Editing a nanobody against a MoaF-like protein

The target is a MoaF-like domain-containing protein from Pseudomonadota: MTAIAFPAIGHVFRADYGERVYRVAFDADGKTLRWAPFPAEDFDAAATTETYRSLPIRPGVFMVTWKEADGTTVTHVEDFEHDTVHASITLPDHTFLNLTGSWTRVD

The starting binder is a nanobody of 116 residues: QLQLVESGGGLVQAGGSMRLSCAASGTIYDFYAGWHRQAPGKQRELVAKIFKRSIFYDDSVKGRFTISRDNTKNTVYLQMNSLKVEDTAVYYCAAERASFFGQYYWGQGTQVTVSS

Folding the sequences together gives this model.
């Protein structure tokens, strides 16, 4: 497996949107991530697995997308240079959220 | 919309035990289900939550409280042992769908009063 341009592979990040804080672990395979809301004492037991795609936008900035089992769609713009994340999220009821948070490596 | 109804609260002496129940109007398997409490003059705080096999307890209740659930009855339980006066609060059931920014639902609360 080679995901040479995407720096998050094999690492764990904290997505902090204020009222919602998530741990997001990118699996070494470059294809799946696992996430759970804080707090969680056993991340592996709490986590949900998603299949994602990544697209380099420019050096240090990636668009990362996935669709969840309930129909939720997530588009992240992950800025590894400035430690920010921007999210566009469509919920199953079509509610549309646009959020900005901090994006920091925690492993 | 998921509806949550708590029961089991009341008056108990310190050192005693009490079990709270939270009945959900639909399946809660895909939810982080839990209990919060709010003492007079204080902010609501997370007490315990459960998702599949993952369990979290606030440090103030570890070893004394046990959260569990019965997915066939769509019910979440909080067994409270070795109760202290400081456990006195309104206890709220909560459920958060296990999706990014999933919907949060709250019950109306049940009073737990621990007397010395």
């Amino acid at each position: 497996m080679t995901a040479i341009a995407f720096p998050a592979i094999g690492h764990v990040f904290r997505a902090d949107y204020g009222e919602r804080v998530y741990r997001v672990a990118f699996d070494a395979d470059g294809k799946t991530l696992r996430w759970a809301p804080f707090p969680a004492e056993d991340f592996d037991a709490a986590a949900t697995t998603e299949t994602y795609r990544s697209l380099p936008i420019r050096p240090g900035v990636f668009m990362v997308t996935w669709k969840e089992a309930d129909g939720t769609t997530v588009t992240h713009v992950e800025d590894f240079e400035h430690d920010t994340v921007h999210a566009s999220i469509t919920l199953p009821d079509h509610t549309f959220l646009n959020l900005t948070g901090s994006w920091t490596r925690v492993d | 919309q998921l509806q949550l109804v708590e029961s089991g609260g009341g008056l108990v002496q310190a050192g005693g035990s009490m079990r709270l129940s939270c009945a959900a109007s639909g399946t809660i398997y895909d939810f982080y289900a839990g209990w919060h409490r709010q003492a007079p003059g204080k902010q609501r705080e997370l007490v315990a939550k459960i998702f599949k096999r993952s369990i979290f307890y606030d440090d103030s209740v570890k070893g004394r409280f046990t959260i569990s659930r019965d997915n066939t009855k769509n019910t979440v339980y909080l067994q409270m042992n070795s109760l202290k006066v400081e456990d006195t609060a309104v206890y709220y059931c909560a459920a958060e769908r296990a999706s990014f920014f999933g919907q949060y639902y709250w019950g109306q609360g049940t009073q737990v009063t621990v007397s010395s």

The site has two parts. Strands of the target form a largely hydrophobic pocket lined by Tyr22, Trp35, Trp66, Val74, His76, Ile89, Leu97 and Leu99, with Tyr17 and Arg20 on an adjoining loop. The binder's CDR3 loop reaches in here with Phe100 and Phe101. Nearby, the target's Pro37 leads through a loop into a short helix carrying Ala45 and Ala46, a stretch met mainly by CDR1 and CDR2.

All structures here are computed, and every verdict on binding comes from assessing those modelled interfaces, with nothing measured. Residues are numbered sequentially along each chain, without an antibody scheme. Each trial edits the best design so far, called the template.

Trial 1 changes phenylalanine 56 to valine in CDR2, and predicted affinity is lower. The ring lies against the target's Pro39 and Glu41, whereas valine only grazes Glu41. The binder's Leu46 also loses contact with Pro39, and its Lys49 loses a hydrogen bond to that proline's backbone. A short side chain seems to leave this target loop less well supported.

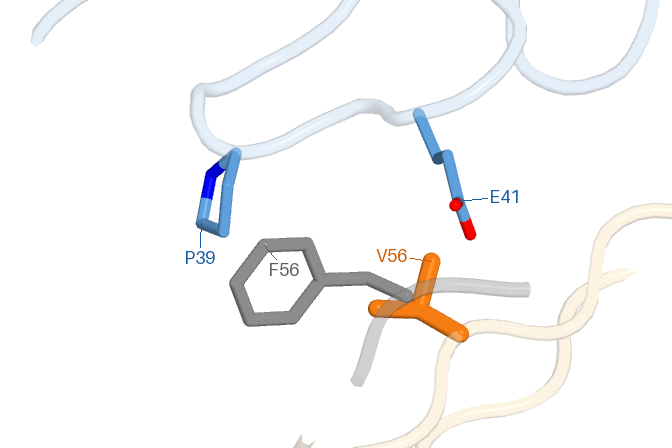
Phenylalanine 56 to valine, with the old side chain in gray, the new one in orange, and the target's Pro39 and Glu41 in blue. These views use one predicted model apiece and draw its polar contacts as dashes; the discussion ignores those that don't recur across predictions.

Trial 2 pairs lysine 49 to serine with serine 54 to asparagine, giving a much poorer predicted binder. In the template's CDR2, Lys49 touches and hydrogen-bonds to the target's Pro39, while Ser54 sits against its Ala45 and Ala46. The variant cannot be placed reliably. Serine may be too short at one position or asparagine too bulky at the other, but the effects cannot be separated.

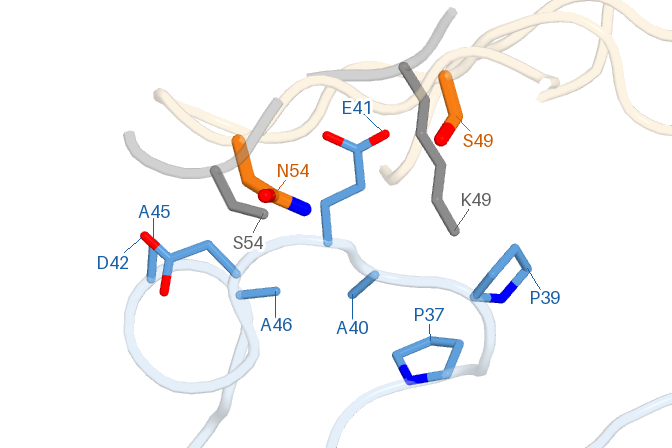
Lysine 49 to serine and serine 54 to asparagine, near the target's Pro39, Ala45 and Ala46.

In trial 3, serine 99 to valine and phenylalanine 101 to glutamine together come out far behind in the prediction. In CDR3, Ser99 hydrogen-bonds to the target's Asp70, and Phe101 nestles among its Tyr17, Arg20, Tyr22, Ile89, Leu97 and Leu99. No dependable complex emerges for the variant. Removing the hydroxyl and putting a polar amide in greasy surroundings could each be costly.

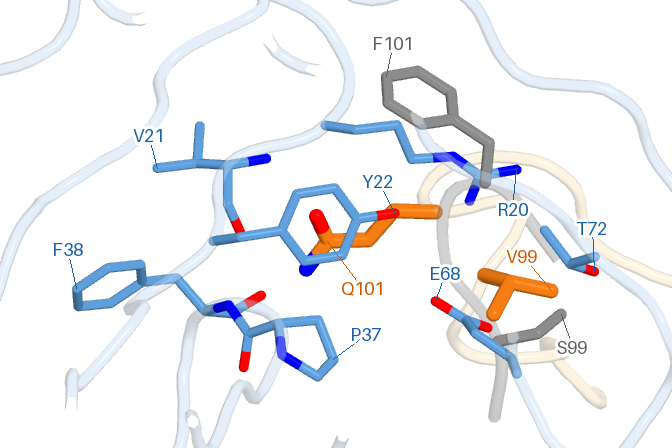
Serine 99 to valine and phenylalanine 101 to glutamine, laid onto the template's pose near the target's Arg20, Tyr22 and Glu68.

Trial 4, phenylalanine 51 to serine in CDR2, is predicted to be strongly deleterious. The ring rests on the target's Ala46, which serine hardly reaches. The binder's Arg53 gains contact with the target's Ala45, but Phe56 comes away from the target's Glu41. The likely cost is lost nonpolar cover over the helix.

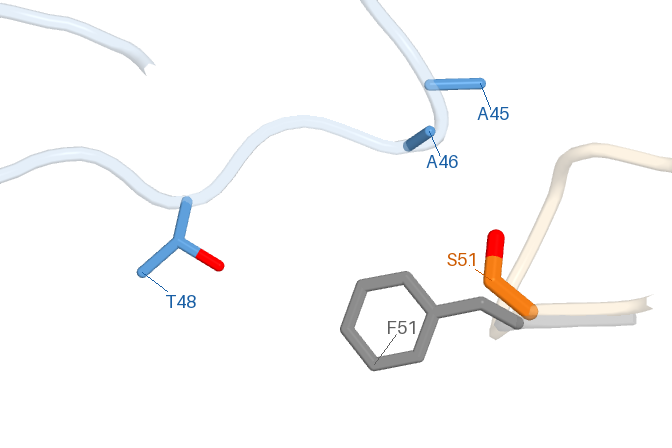
Phenylalanine 51 to serine, beside the target's Ala45, Ala46 and Thr48.

Trial 5 changes serine 99 to aspartate, and the design is predicted to bind far more weakly. Its position on the target is uncertain, but the old contact suggests a reason: a hydroxyl that bonds to the target's Asp70 becomes a negative charge likely to repel it.

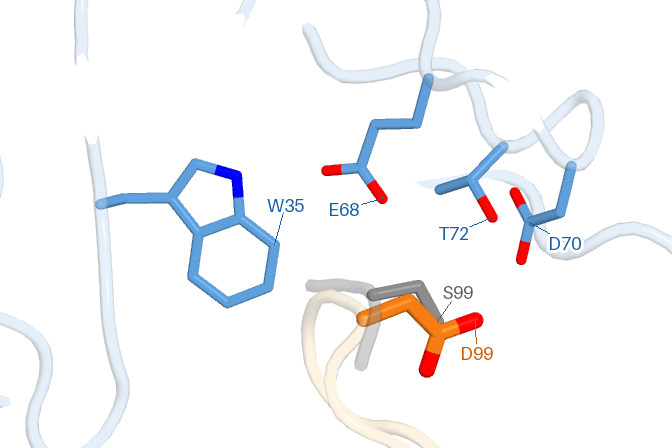
Serine 99 to aspartate, with the target's Trp35, Glu68, Asp70 and Thr72.

Trial 6 combines glutamate 96 to aspartate with glycine 102 to threonine, and predicted affinity is much lower. Both original CDR3 residues hold the target's Arg20, Glu96 by a salt bridge and Gly102 by a backbone hydrogen bond. Either edit could disturb that grip, though there is no trustworthy model to show how.

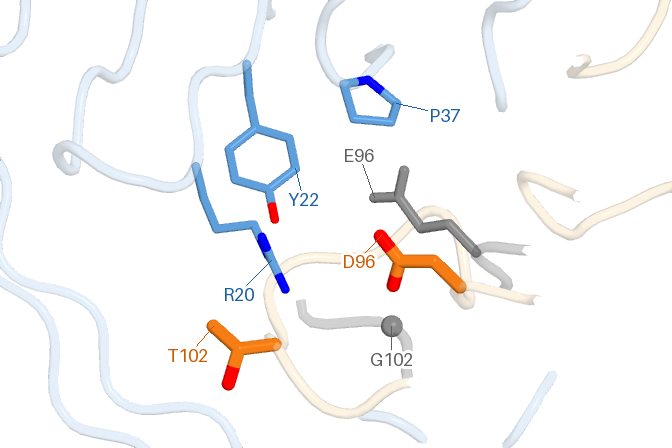
Glutamate 96 to aspartate and glycine 102 to threonine, near the target's Arg20, Tyr22 and Pro37.

Trial 7 makes one edit, glycine 102 to glutamine, and yields a far poorer predicted binder with no well-defined placement. Glycine takes little room and allows unusual backbone angles. Either property may be what lets the loop bond to the target's Arg20.

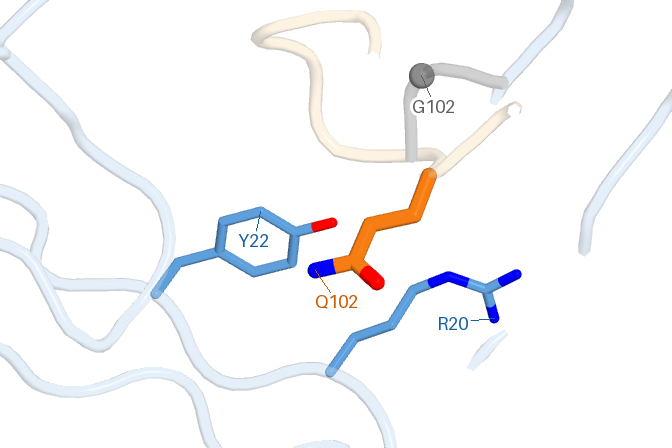
Glycine 102 to glutamine, beside the target's Arg20 and Tyr22.

Trial 8 takes glutamate 96 to aspartate alone, which comes out far behind in the prediction. The charge is preserved, but the side chain is one methylene shorter. The new contacts are unresolved, so it is only an inference that the salt bridge to the target's Arg20 needs glutamate's reach. Even a conservative edit can be expensive.

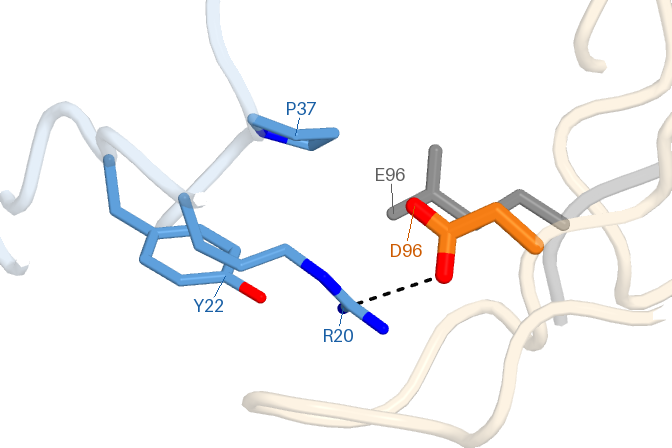
Glutamate 96 to aspartate, with the target's Arg20, Tyr22 and Pro37.

In trial 9, phenylalanine 100 to valine and phenylalanine 101 to aspartate are jointly predicted to be highly deleterious. Phe100 lies among the target's Tyr22, Trp35, Trp66, Val74 and His76, with its backbone bonded to Glu68, and Phe101 fills the neighboring part of the pocket. The variant finds no convincing fit, plausibly because it removes both rings and brings a charge to a hydrophobic surface.

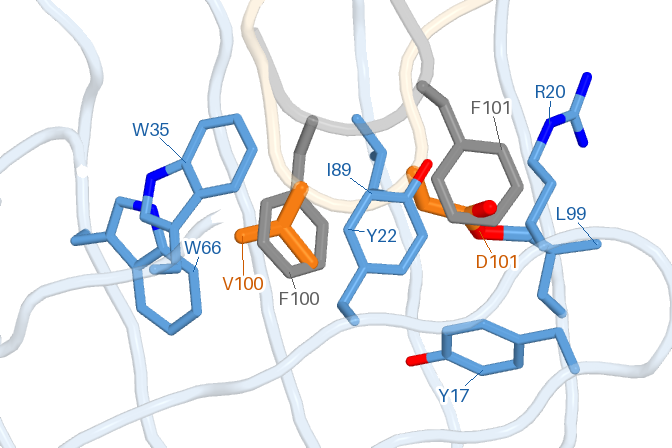
Phenylalanine 100 to valine and phenylalanine 101 to aspartate, among the target's Tyr17, Tyr22, Trp35, Trp66 and Ile89.

Trial 10 changes alanine 98 to serine in CDR3, giving a poorer predicted binder. Both side chains only brush the target's Trp35 and Thr48, so the contacts do not explain the result. The starting design is still the template.

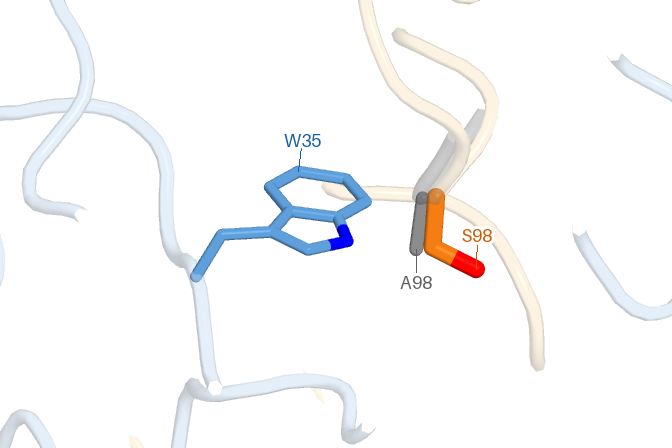
Alanine 98 to serine, next to the target's Trp35.

Trial 11 changes phenylalanine 56 to tryptophan, and predicted affinity is higher. The larger ring keeps contact with the target's Pro39 and leans on Ala40 in place of Glu41. Taken with the valine result, this suggests that the loop suits a broad aromatic face, a common partner for proline. Trp56 enters the template.

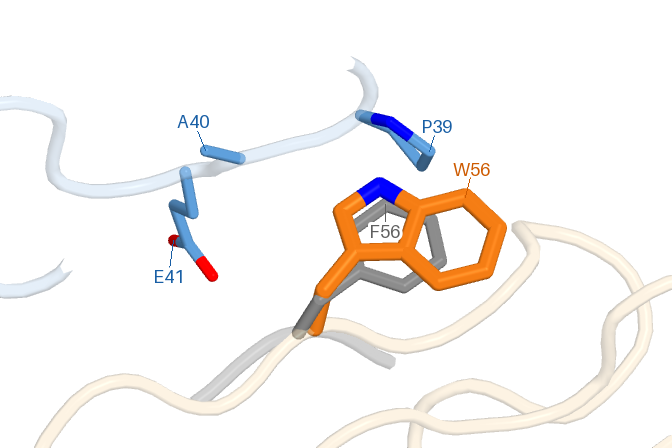
Phenylalanine 56 to tryptophan, with the target's Pro39, Ala40 and Glu41.

Trial 12, phenylalanine 101 to tyrosine, is predicted to be beneficial. The ring stays among the target's Tyr17, Arg20, Ile89, Leu97 and Leu99, and the backbone bond to Tyr22 survives, although close packing with that residue drops out in this model. Elsewhere, the binder's Phe100 reaches the target's Tyr17 and Trp56 reaches its Glu41, while Ser99 loses its bond to Asp70. The added hydroxyl has no evident hydrogen-bond partner, so the gain may come from a small shift in seating. Tyr101 is carried forward.

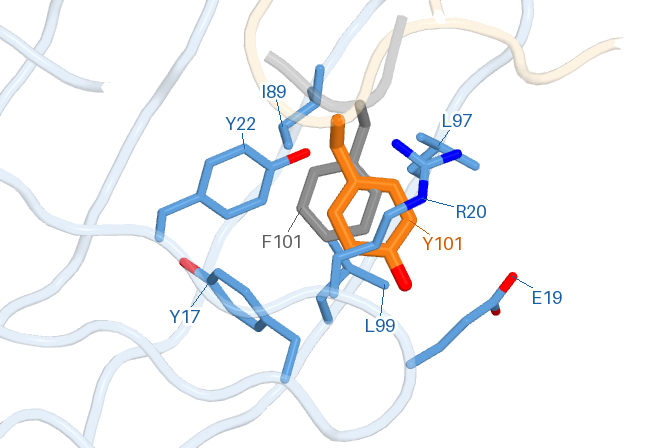
Phenylalanine 101 to tyrosine, among the target's Tyr17, Arg20, Tyr22, Ile89, Leu97 and Leu99.

Trial 13 joins tyrosine 32 to phenylalanine with phenylalanine 51 to valine, and the design is predicted to bind more tightly. In CDR1, residue 32 gives up a hydrogen bond to the backbone of the target's Ala46, but now touches Trp35 as well as Pro37. Val51 keeps contact with Ala46 and adds Pro37. The binder's Lys52 also engages, lying against Ala46 and hydrogen-bonding to the target's Thr48 and Ala47 backbone. Meanwhile, Lys49 loses its hold on Pro39, and Trp56 leaves Ala40. The smaller side chains may let CDR2 settle against the helix, though neither edit can be credited alone. Both join the template.

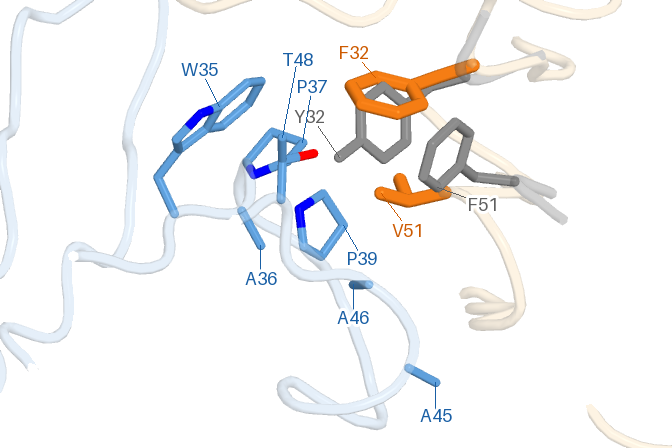
Tyrosine 32 to phenylalanine and phenylalanine 51 to valine, near the target's Trp35, Pro37, Ala46 and Thr48.

Trial 14 changes valine 51 to tyrosine and comes out far behind in the prediction, without a reliable complex. Tyrosine may crowd the spot where valine meets the target's Pro37 and Ala46. Earlier templates accommodate phenylalanine here, however, so the hydroxyl or the changed surroundings may matter as much as size.

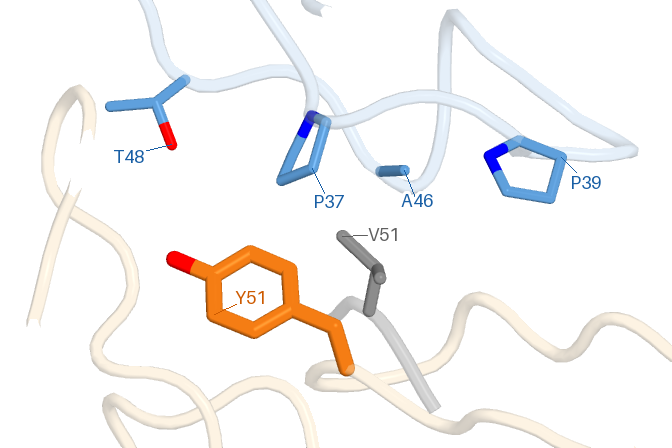
Valine 51 to tyrosine, with the target's Pro37, Pro39, Ala46 and Thr48.

In trial 15, phenylalanine 32 to histidine and lysine 49 to serine make a much poorer predicted binder. Histidine touches the target's Trp35 and Pro37 just as phenylalanine does. Lys49 by now only skims the target from Pro37 to Pro39, and serine retains a faint contact with Pro39. These small differences do not explain so large a drop, though a more polar ring or the lost positive charge could contribute.

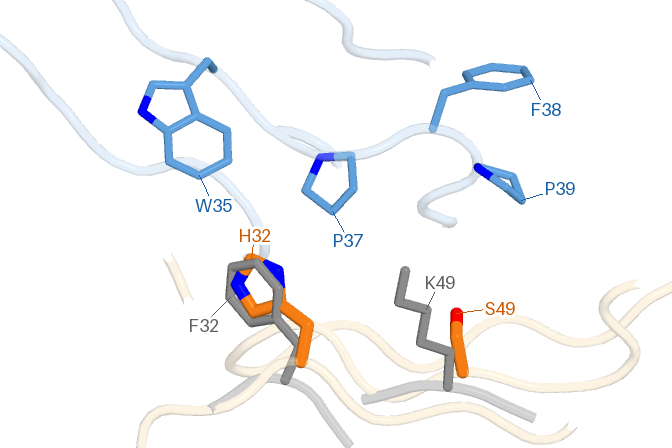
Phenylalanine 32 to histidine and lysine 49 to serine, beside the target's Trp35, Pro37, Phe38 and Pro39.

Trial 16 changes serine 99 to tryptophan, and predicted affinity is far lower. In this template, serine lies at the edge of contact with the target's Trp35, Glu68, Asp70 and Thr72. The variant's placement is uncertain, but a space that suits serine probably cannot take an indole ring.

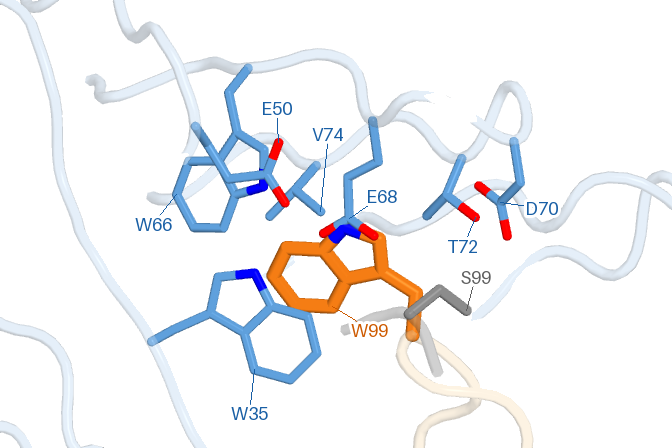
Serine 99 to tryptophan, laid onto the template's pose among the target's Trp35, Glu68, Asp70 and Thr72.

Trial 17 combines isoleucine 55 to leucine with tyrosine 101 to valine, and the result is predicted to bind more weakly. Residue 55, in CDR2, makes only glancing contact with the target's Glu41 either way. Val101 still touches the target's Tyr17, Tyr22, Ile89 and Leu99 and keeps the backbone bond, but no longer reaches Arg20 or Leu97. The binder's Phe100 trades the target's Ile89 for Val24. An underfilled pocket is the likelier cause, although the leucine edit cannot be excluded.

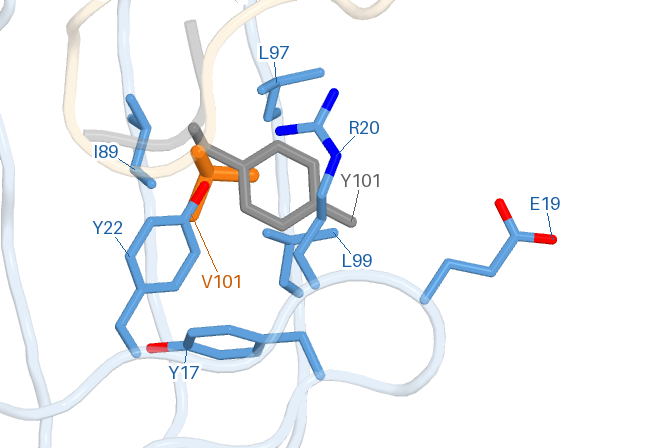
Tyrosine 101 to valine, among the target's Tyr17, Arg20, Tyr22, Ile89, Leu97 and Leu99.

Trial 18, alanine 98 to tryptophan, is predicted to be deleterious. Alanine scarcely meets the target's Trp35, while tryptophan forms a hydrogen bond to its Thr48. But the binder's Tyr101 loses the packing against the target's Tyr22 that it has in this template. A new bond at the rim may not repay a disturbance inside the pocket.

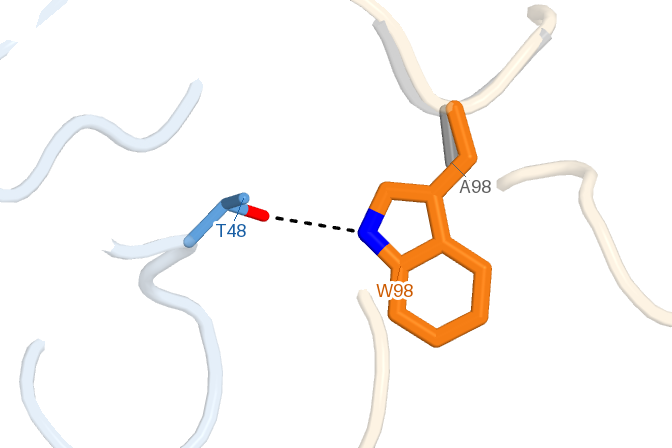
Alanine 98 to tryptophan, next to the target's Thr48.

Trial 19 pairs valine 51 to alanine with lysine 52 to valine, and predicted affinity is much lower. No credible arrangement emerges. Alanine offers less surface to the target's Pro37 and Ala46, and valine has no side-chain donor for its Thr48 or Ala47 backbone, so either edit could be responsible.

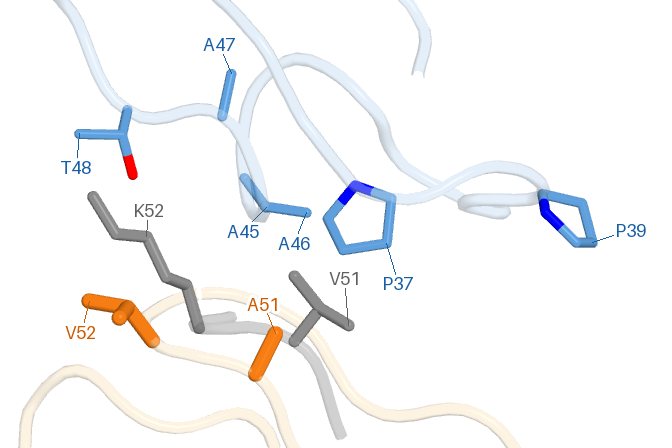
Valine 51 to alanine and lysine 52 to valine, near the target's Pro37, Ala46, Ala47 and Thr48.

The best design overall is the one from trial 13: QLQLVESGGGLVQAGGSMRLSCAASGTIYDFFAGWHRQAPGKQRELVAKIVKRSIWYDDSVKGRFTISRDNTKNTVYLQMNSLKVEDTAVYYCAAERASFYGQYYWGQGTQVTVSS

It carries tyrosine 32 to phenylalanine, phenylalanine 51 to valine, phenylalanine 56 to tryptophan and phenylalanine 101 to tyrosine. It is a far better predicted binder than the start, and its interface is modelled with confidence.

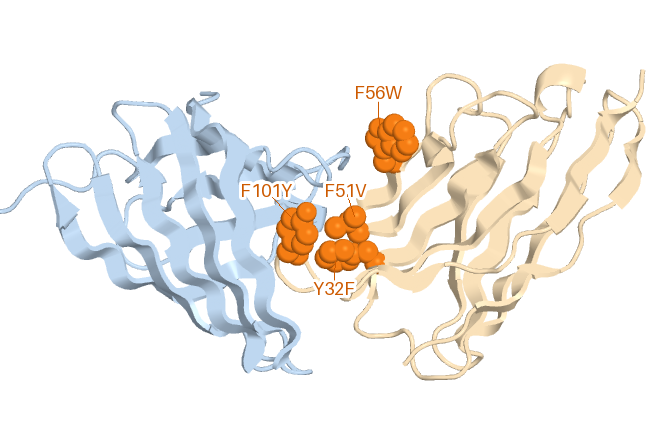
The whole final complex, with the target in pale blue, the binder in pale orange and the side chains that differ from the start as orange spheres.

In this target's pocket, the predictions favor aromatic rings at binder positions 100 and 101, with tyrosine ahead of phenylalanine at 101. They also favor keeping the surrounding CDR3 residues: alanine at 98, a small uncharged serine at 99, and glutamate at 96 with glycine at 102 to hold the target's Arg20.

Along the target's prolines and helix, they favor tryptophan at binder position 56 and the nonpolar pairing of Phe32 with Val51. The binder's Lys52, Arg53 and Ser54 add hydrogen bonds to the target's backbone, and its framework Leu46 helps cover Pro39. The edits to avoid, on these predictions, are those that shrink the pocket rings or the ring at 56, shorten the acid at 96, enlarge 98 or 102, put an acid or a bulky ring at 99, or place serine or tyrosine at 51.